Side-chain changes in a minibinder designed against a Streptomycetaceae acyl carrier protein

Target, an acyl carrier protein from Streptomycetaceae: MTRSADPADPSDVADWLTRRLAALLEIPAEEIEPTVPLDALGVSSLEEVTITADLEARYGLALPITDLRRHPTILALSAHLAGLPTAHEPHS

Starting design, a minibinder of 65 residues: PPIPATAAARRERLRELEADIIDFTGLYISVSRNARSEQDERVLRVVVRNIIPDLTEYIEILRAA

Folding the sequences together gives this model.
């Protein structure tokens, strides 16, 4: 069980998202495909908002829902979070 | 955001915004009635953050028409 909240580690983010989605959707974690869009997995708007809020709390960031829409799979979203900060960095 | 160039594209965008606003408004009402936790407060903030830009874009499209 990996409880590390390290956004620079995309495996940690993907594992957490997989477990979170499995719990929300009430299906086995092994049925969560990291390359399938969240809406195709059956994620509702409440679940999208819940996951967004959970990610913000876990990683200490403000995450607009458009980031989920632009990166709509576990794999893409986890890679996106691992690459933050990106184009909007405070001095850097 | 850029205003869609055609009346048909503007109409389609307005429908998308309306559906989004309605969905998030319903979520706000549902969550806020029993909001008891820090998690619930975080969810409400996410909902509001998504409604405000949608309303702003909606108004911009209407005023451009």
């Amino acid at each position: 069980m990996t409880r590390s909240a390290d956004p620079a580690d995309p495996s940690d983010v993907a594992d957490w998202l997989t477990r979170r989605l499995a719990a929300l959707l009430e299906i086995p974690a092994e049925e969560i495909e990291p390359t399938v869009p969240l809406d195709a997995l059956g994620v509702s708007s409440l679940e999208e908002v819940t996951i967004t809020a959970d990610l913000e709390a876990r990683y200490g960031l403000a995450l607009p829902i458009t980031d989920l829409r632009r990166h709509p799979t576990i794999l893409a979203l986890s890679a996106h979070l691992a690459g933050l900060p990106t184009a909007h960095e405070p001095h850097s | 955001p850029p205003i869609p160039a055609t009346a048909a594209a503007r109409r389609e965008r307005l429908r998308e915004l309306e559906a989004d606003i309605i969905d998030f408004t319903g979520l706000y009402i549902s969550v806020s009635r029993n909001a008891r936790s820090e998690q619930d407060e975080r969810v409400l903030r996410v909902v509001v953050r998504n409604i405000i830009p949608d309303l702003t874009e909606y108004i911009e499209i209407l005023r451009a028409a």

The site on the target comprised the helical residues S45, L46, V49, T50, T52, A53, D54, E56, A57, I65, T66 and R69, together with the loop residues A62, L63 and P64. It offered a largely nonpolar surface interspersed with hydroxyl groups and a few charges. All structures and binding effects described here were predicted by computation, and none should be taken as an experimental finding.

The starting design engaged this site with two helices. From helix 1, D20 formed a salt bridge with target R69, D23 donated or accepted a hydrogen bond at target S45, F24 rested on target V49 and I65, and L27 lay against target S45 and L46. From helix 2, V43, V46 and V47 gathered around target V49, with V46 also reaching target T52 and A53. Binder Q39 was hydrogen-bonded to target D54, R42 leaned on target A57, and N50 met target I65. Binder R49 paired with target E56 and bonded to the backbone of target L63.

Each candidate was made from, and compared with, the best design up to that point, here called the baseline. All changes refer to binder residues.

1. In the computed comparison, F24->L/L27->Y/V47->Q/R49->K appeared to compromise binding severely. The candidate could not be placed reliably on the target, so its new contacts were unknown. Binder F24 and V47 had both covered target V49, and a smaller leucine and a polar glutamine may have covered it less well. Tyrosine added bulk where L27 had met target S45 and L46, and lysine lacked the branched head with which R49 had held target E56 and the L63 backbone. The loss could not be assigned to any one change, and the starting design remained the baseline.

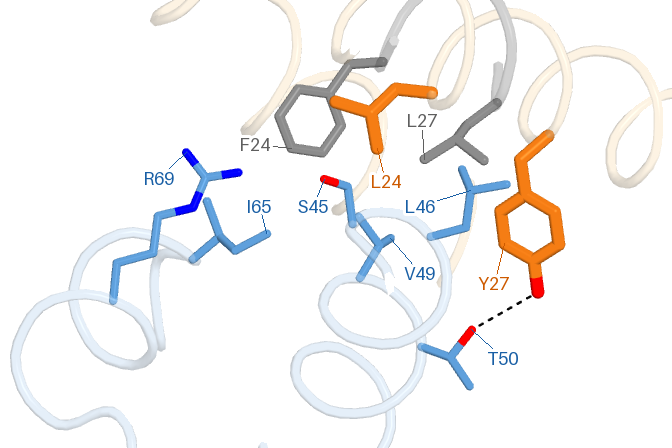
L27->Y and F24->L near target S45, L46, V49 and I65, with old side chains in gray, new ones in orange and target residues in blue. Dashes in these pictures mark polar contacts in a single prediction; the discussion ignores those that don't recur across predictions.

2. According to the model, L27->F probably lowered affinity for the target. The leucine had fitted against target S45 and L46, whereas the phenylalanine variant gave no dependable bound structure. A rigid ring may have been harder to accommodate among these particular neighbors, but no contacts were available to test that idea. The change was not retained.

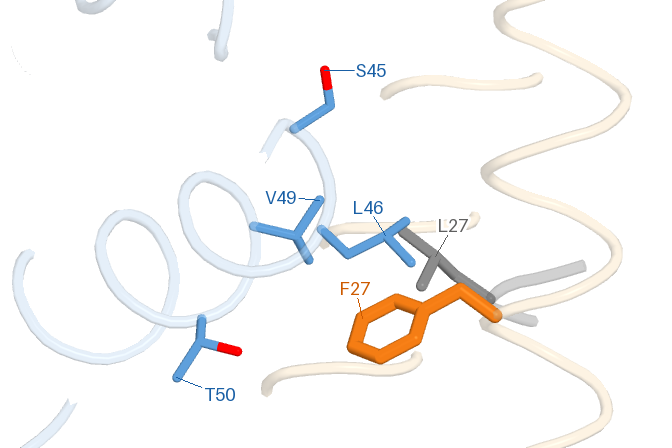
L27->F beside target S45, L46, V49 and T50.

3. Predicted binding strength for the L27->F/N50->A/T56->E variant seemed about level with that of the baseline. Here binder F27 lay on target L46 and V49, leaving S45, which gained contacts with binder D20 and F24. Binder F24 also reached target L46. Alanine at position 50 still touched target I65, and position 56 stayed clear of the target. Since F27 alone had fared worse, its effect apparently depended on the rest of the binder. The baseline was unchanged.

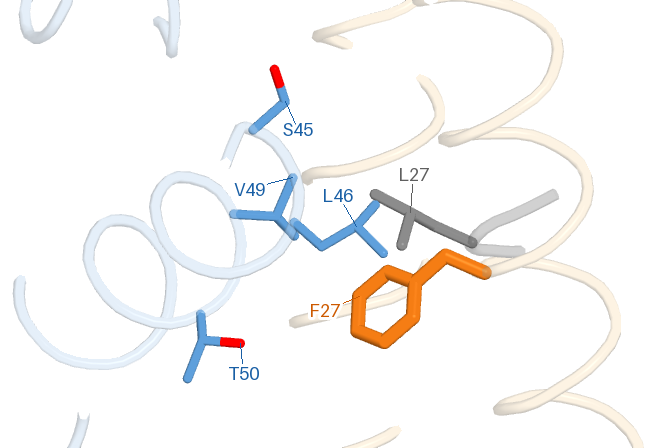
L27->F with target S45, L46, V49 and T50 nearby.

4. In the D20->Q/Q39->K/R42->M/V46->K variant, modelled recognition of the target was poorer. No trustworthy complex emerged. Glutamine could not reproduce the salt bridge from binder D20 to target R69, and lysine at position 46 put a charge where valine had sat on target V49, T52 and A53. Either was a plausible cost, although the contacts of Q39 with target D54 and of R42 with target A57 were also at stake. The candidate was set aside.

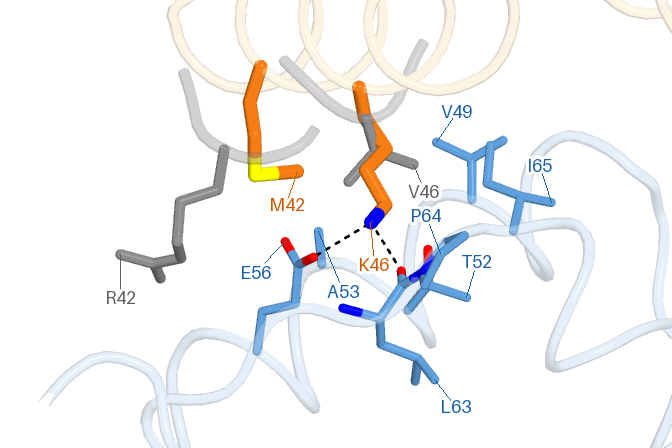
V46->K and R42->M facing a target surface that includes V49, T52, A53 and E56.

5. In the presence of D20->Q/D23->L/V43->S, predicted binding appeared diminished. The binding geometry was again unresolved. The changes removed the charge that paired with target R69, the carboxylate that bonded to target S45, and a nonpolar side chain on target V49. D20->Q was shared with the previous candidate, but it was never tested alone and could not be singled out. None of these changes was carried forward.

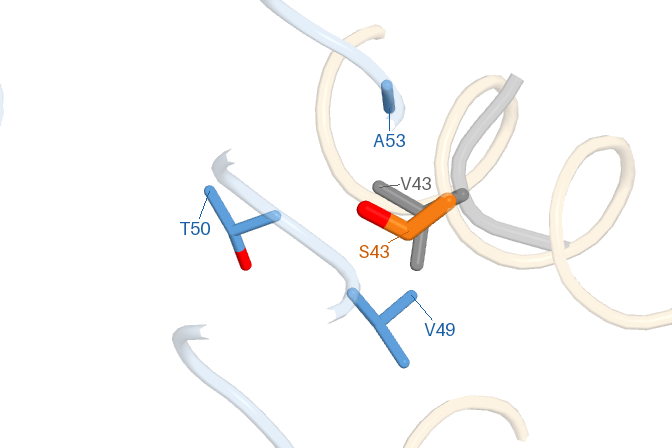
V43->S next to target V49, T50 and A53.

6. On the prediction, the V46->T mutant looked like a step backward. Threonine is close to valine in shape but carries a hydroxyl in place of one methyl group. Binder V46 had been seated on target V49, T52 and A53, and a hydroxyl buried there would probably have shed water without finding a good partner. This remained an inference, since the model settled on no clear arrangement. Valine was kept.

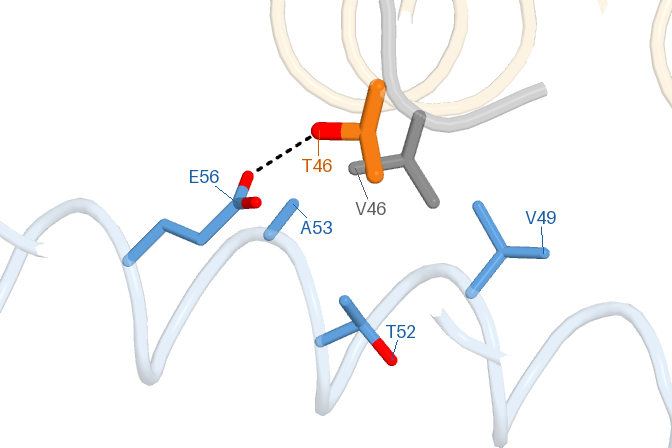
V46->T opposite target V49, T52, A53 and E56.

7. In the calculation, V47->L appeared to boost binding. Both the old and the new side chain rested on target V49, so the gain involved no new partner for this position. The longer leucine may have filled the space beside that valine more completely, and it is also generally more favorable than valine within a helix. This candidate became the baseline.

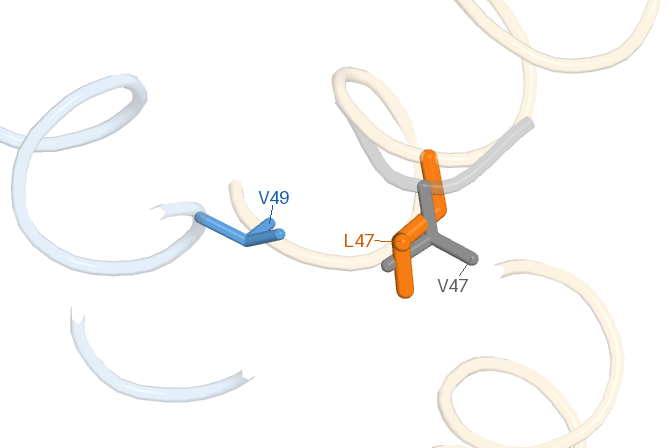
V47->L beside target V49.

8. By the model's estimate, L27->F/Q39->E/D54->N/I61->V probably lowered affinity. Binder E39 gained a salt bridge with target R20, but it brought a negative charge close to target D54, to which Q39 had been hydrogen-bonded. Binder F27 kept target L46 and lost S45, and the bond from binder D23 to target S45 disappeared as well. Binder positions 54 and 61 had no lasting contact with the target in either form. Repulsion and the weaker hold on S45 may together have outweighed the new bridge. The V47->L design remained the baseline.

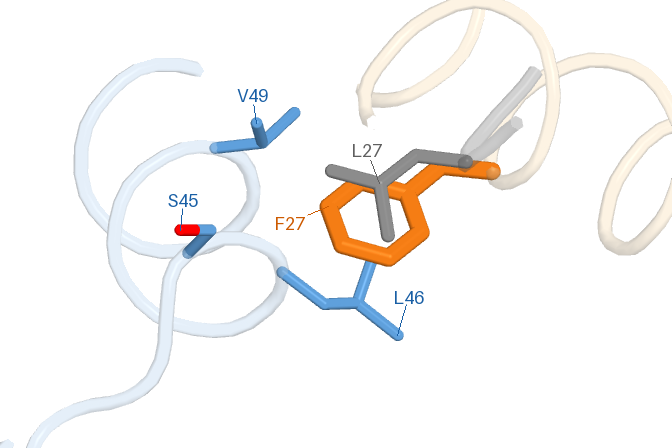
L27->F near target S45, L46 and V49.

9. Computed binding strength for the D23->E/R45->D/N50->A variant seemed higher than for the baseline. One methylene longer than aspartate, binder E23 kept the hydrogen bond to target S45, lay against that residue and formed a salt bridge with target R69. Binder F24 also met target R69, and V43 regained contact with target V49. Less favorably, binder D45 sat near the like charge of target E56, and A50 only grazed target I65, giving up the backbone hydrogen bond that N50 had made in the baseline. The reach of E23 was a plausible source of the gain, though it was not isolated. All three changes entered the new baseline.

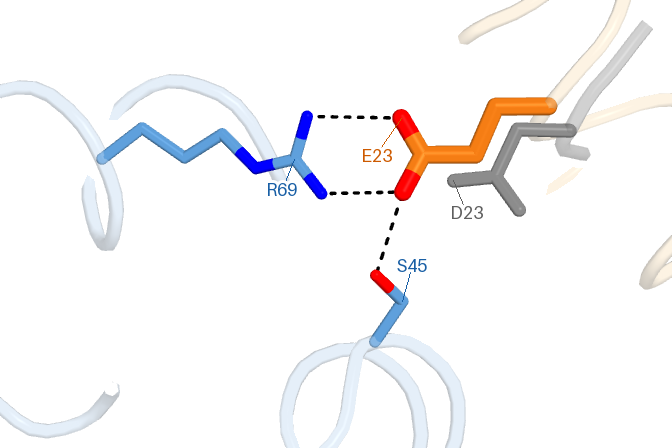
D23->E with target S45 and R69.

10. In the L27->Y variant, predicted recognition of the target was poorer. Tyrosine lay against target S45 and L46 just as leucine had, so the contacts did not explain the decline. Its larger ring and hydroxyl gained no additional partner, and leucine stayed in the baseline.

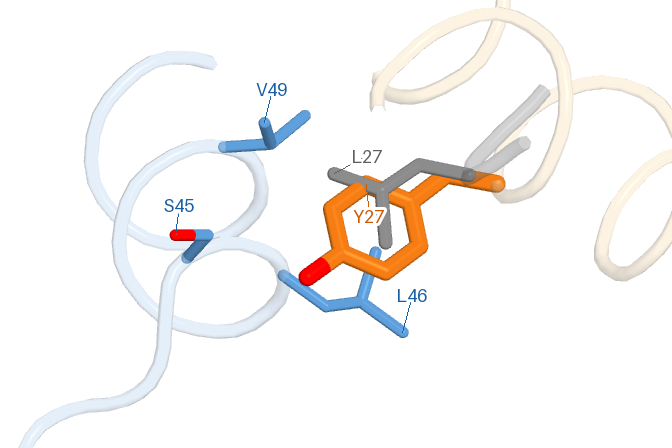
L27->Y alongside target S45, L46 and V49.

11. With E23->W present, modelled binding appeared greatly diminished. Tryptophan preserved both the hydrogen bond and the close contact with target S45, but it could not form the salt bridge with target R69. The lost bridge was the visible difference, yet a bulky, rigid indole may itself have been ill suited to this polar part of the site. Glutamate was retained.

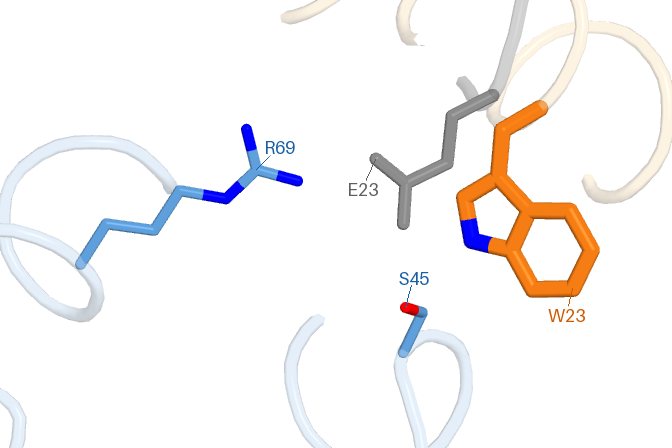
E23->W near target S45 and R69.

12. As modelled, the F24->I/Q39->F/V46->I/R49->K mutant looked like a large step backward. It yielded no credible bound structure. Isoleucine removed the ring that had rested on target I65 and R69, and phenylalanine could not supply the hydrogen bond to target D54. The snug fit of binder V46 and the salt bridge from R49 to target E56 may also have been disturbed. Like the first candidate, this one combined an aliphatic residue at position 24 with K49, leaving their effects entangled. It was discarded.

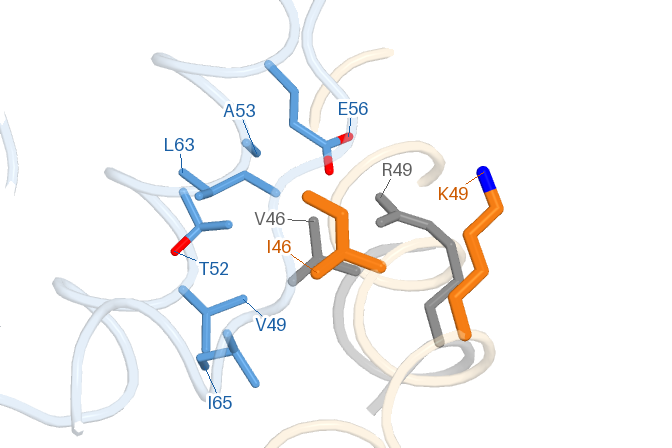
V46->I and R49->K facing target V49, T52, A53, E56, L63 and I65.

13. In the computed comparison, V46->F appeared to compromise binding. The ring kept target V49 and T52 and extended to E56 and I65, but it left A53, and binder V43 lost its contact with target V49. Binder D45 was also no longer close to target E56. These shifts suggested that the ring had pushed helix 2 out of its seat. Taken with V46->T, the result pointed to a position that favored a side chain both compact and nonpolar. The baseline kept V46.

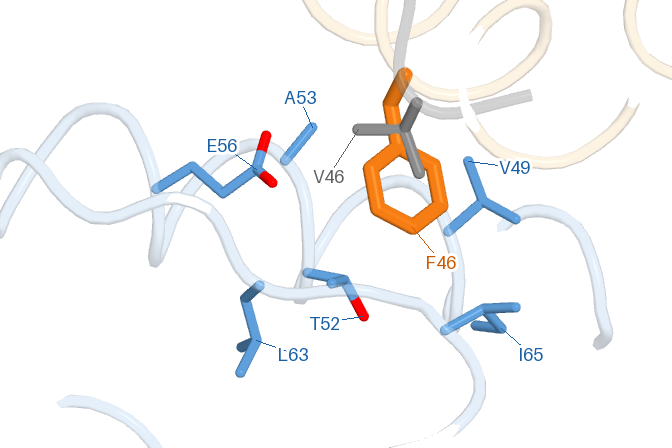
V46->F among target V49, T52, A53, E56 and I65.

14. According to the model, E23->K probably did little to alter affinity. Lysine maintained the hydrogen bond and packing at target S45 while placing a positive charge near target R69, and binder F24 lost contact with target I65. That a charge reversal was tolerated implied that the salt bridge was dispensable. The decline with tryptophan was therefore more likely a matter of bulk or rigidity, whereas glutamate and lysine are both long, flexible and polar. E23 stayed in the baseline.

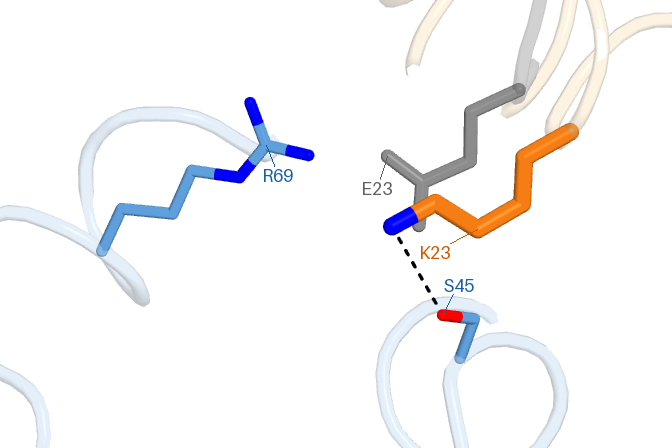
E23->K beside target S45 and R69.

15. Predicted binding strength for the F24->W/L27->F/A50->N/L55->S variant seemed higher than for the baseline. Binder W24 lay on target I65 and T66, where phenylalanine had met I65 and R69. Binder F27 kept target S45 and L46 and added V49. The restored N50 rested on target P64 and I65 and bonded to the I65 backbone, while binder V46 also reached I65. Position 55 made no persistent contact. The bridge from E23 to target R69 and the contact of V43 with target V49 were lost. Fuller enclosure of I65 and a well-seated F27 may have more than compensated, but no single change could be credited. The whole set was carried forward.

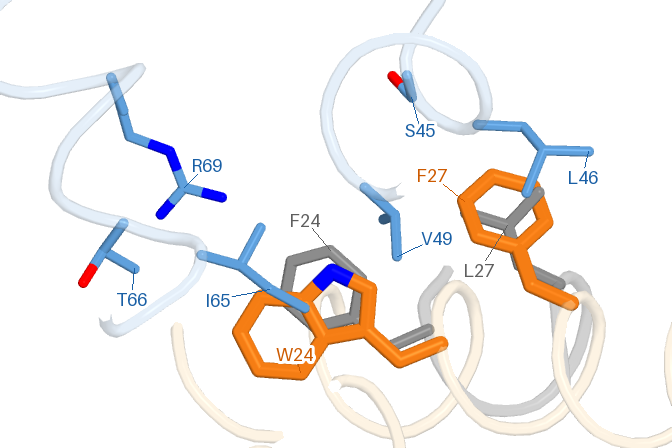
L27->F and F24->W against target S45, L46, V49, I65, T66 and R69.

16. In the T56->R variant, computed recognition of the target was essentially intact. Neither threonine nor arginine at this helix 2 position engaged the target steadily, which probably explained why an added charge mattered so little. The baseline kept threonine.

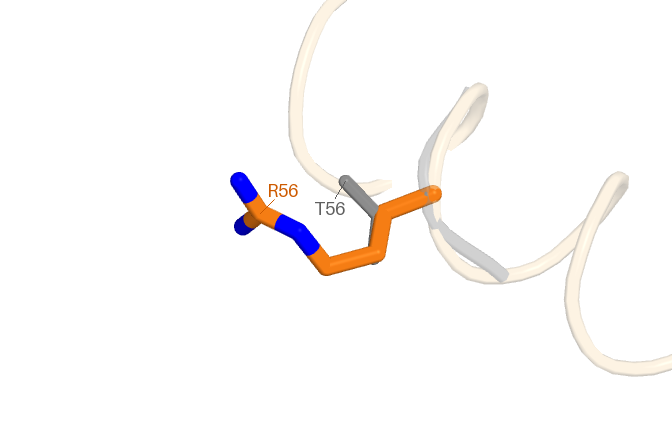
T56->R, with no target residue close enough to be drawn.

17. In the presence of E18->A/W24->F/V48->A/L62->A, predicted binding appeared greatly diminished. Phenylalanine at position 24 kept target I65 but lost T66. The other changed positions did not touch the target consistently before or after, although trimming V48 and L62 may have weakened the binder's own packing. Earlier baselines had carried F24, so the smaller ring could not safely be blamed for the whole decline. The candidate was not adopted.

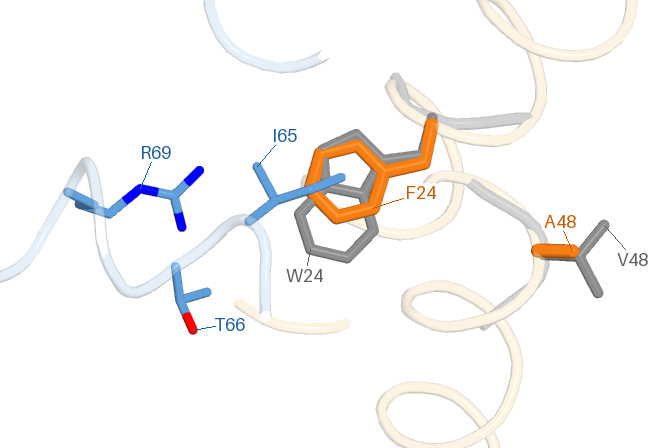
W24->F and V48->A, with target I65, T66 and R69.

The best design overall was candidate 15, which was predicted to bind far better than the starting design and had a confidently modelled interface. It carried D23->E/F24->W/L27->F/R45->D/V47->L/L55->S, with position 50 returned to its original asparagine.

Final design: PPIPATAAARRERLRELEADIIEWTGFYISVSRNARSEQDERVLDVLVRNIIPDSTEYIEILRAA

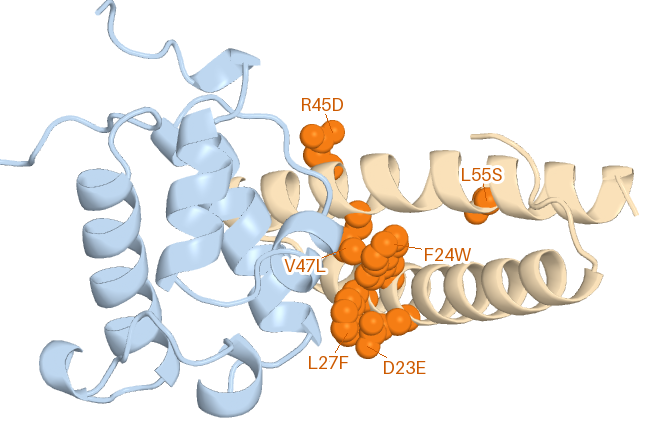
The whole final complex, with the target in pale blue, the binder in pale orange and the side chains that differ from the start as orange spheres.

Taken together, the predictions favored a binder that covered target V49 and I65 with closely fitted nonpolar side chains. Binder position 46 was best served by valine, and position 47 by leucine, both supported by single changes. The best design also placed tryptophan at position 24 against target I65 and T66, phenylalanine at 27 across target S45, L46 and V49, and asparagine at 50 on the I65 backbone. These were favored as a group, and F27 in particular depended on its context, with leucine preferred when that position alone was changed.

Around this center, the predictions favored a long, flexible, polar residue of either charge at binder position 23 to bond with target S45. Every baseline retained D20 opposite target R69, Q39 opposite target D54, R42 on target A57 and R49 opposite target E56, although these were only ever replaced in combination. The models argued against a hydroxyl or a large ring at position 46, tryptophan at 23 and tyrosine at 27. More tentatively, they disfavored aliphatic replacements at 24, an acid facing target D54, and trimming the binder's nonpolar residues away from the interface.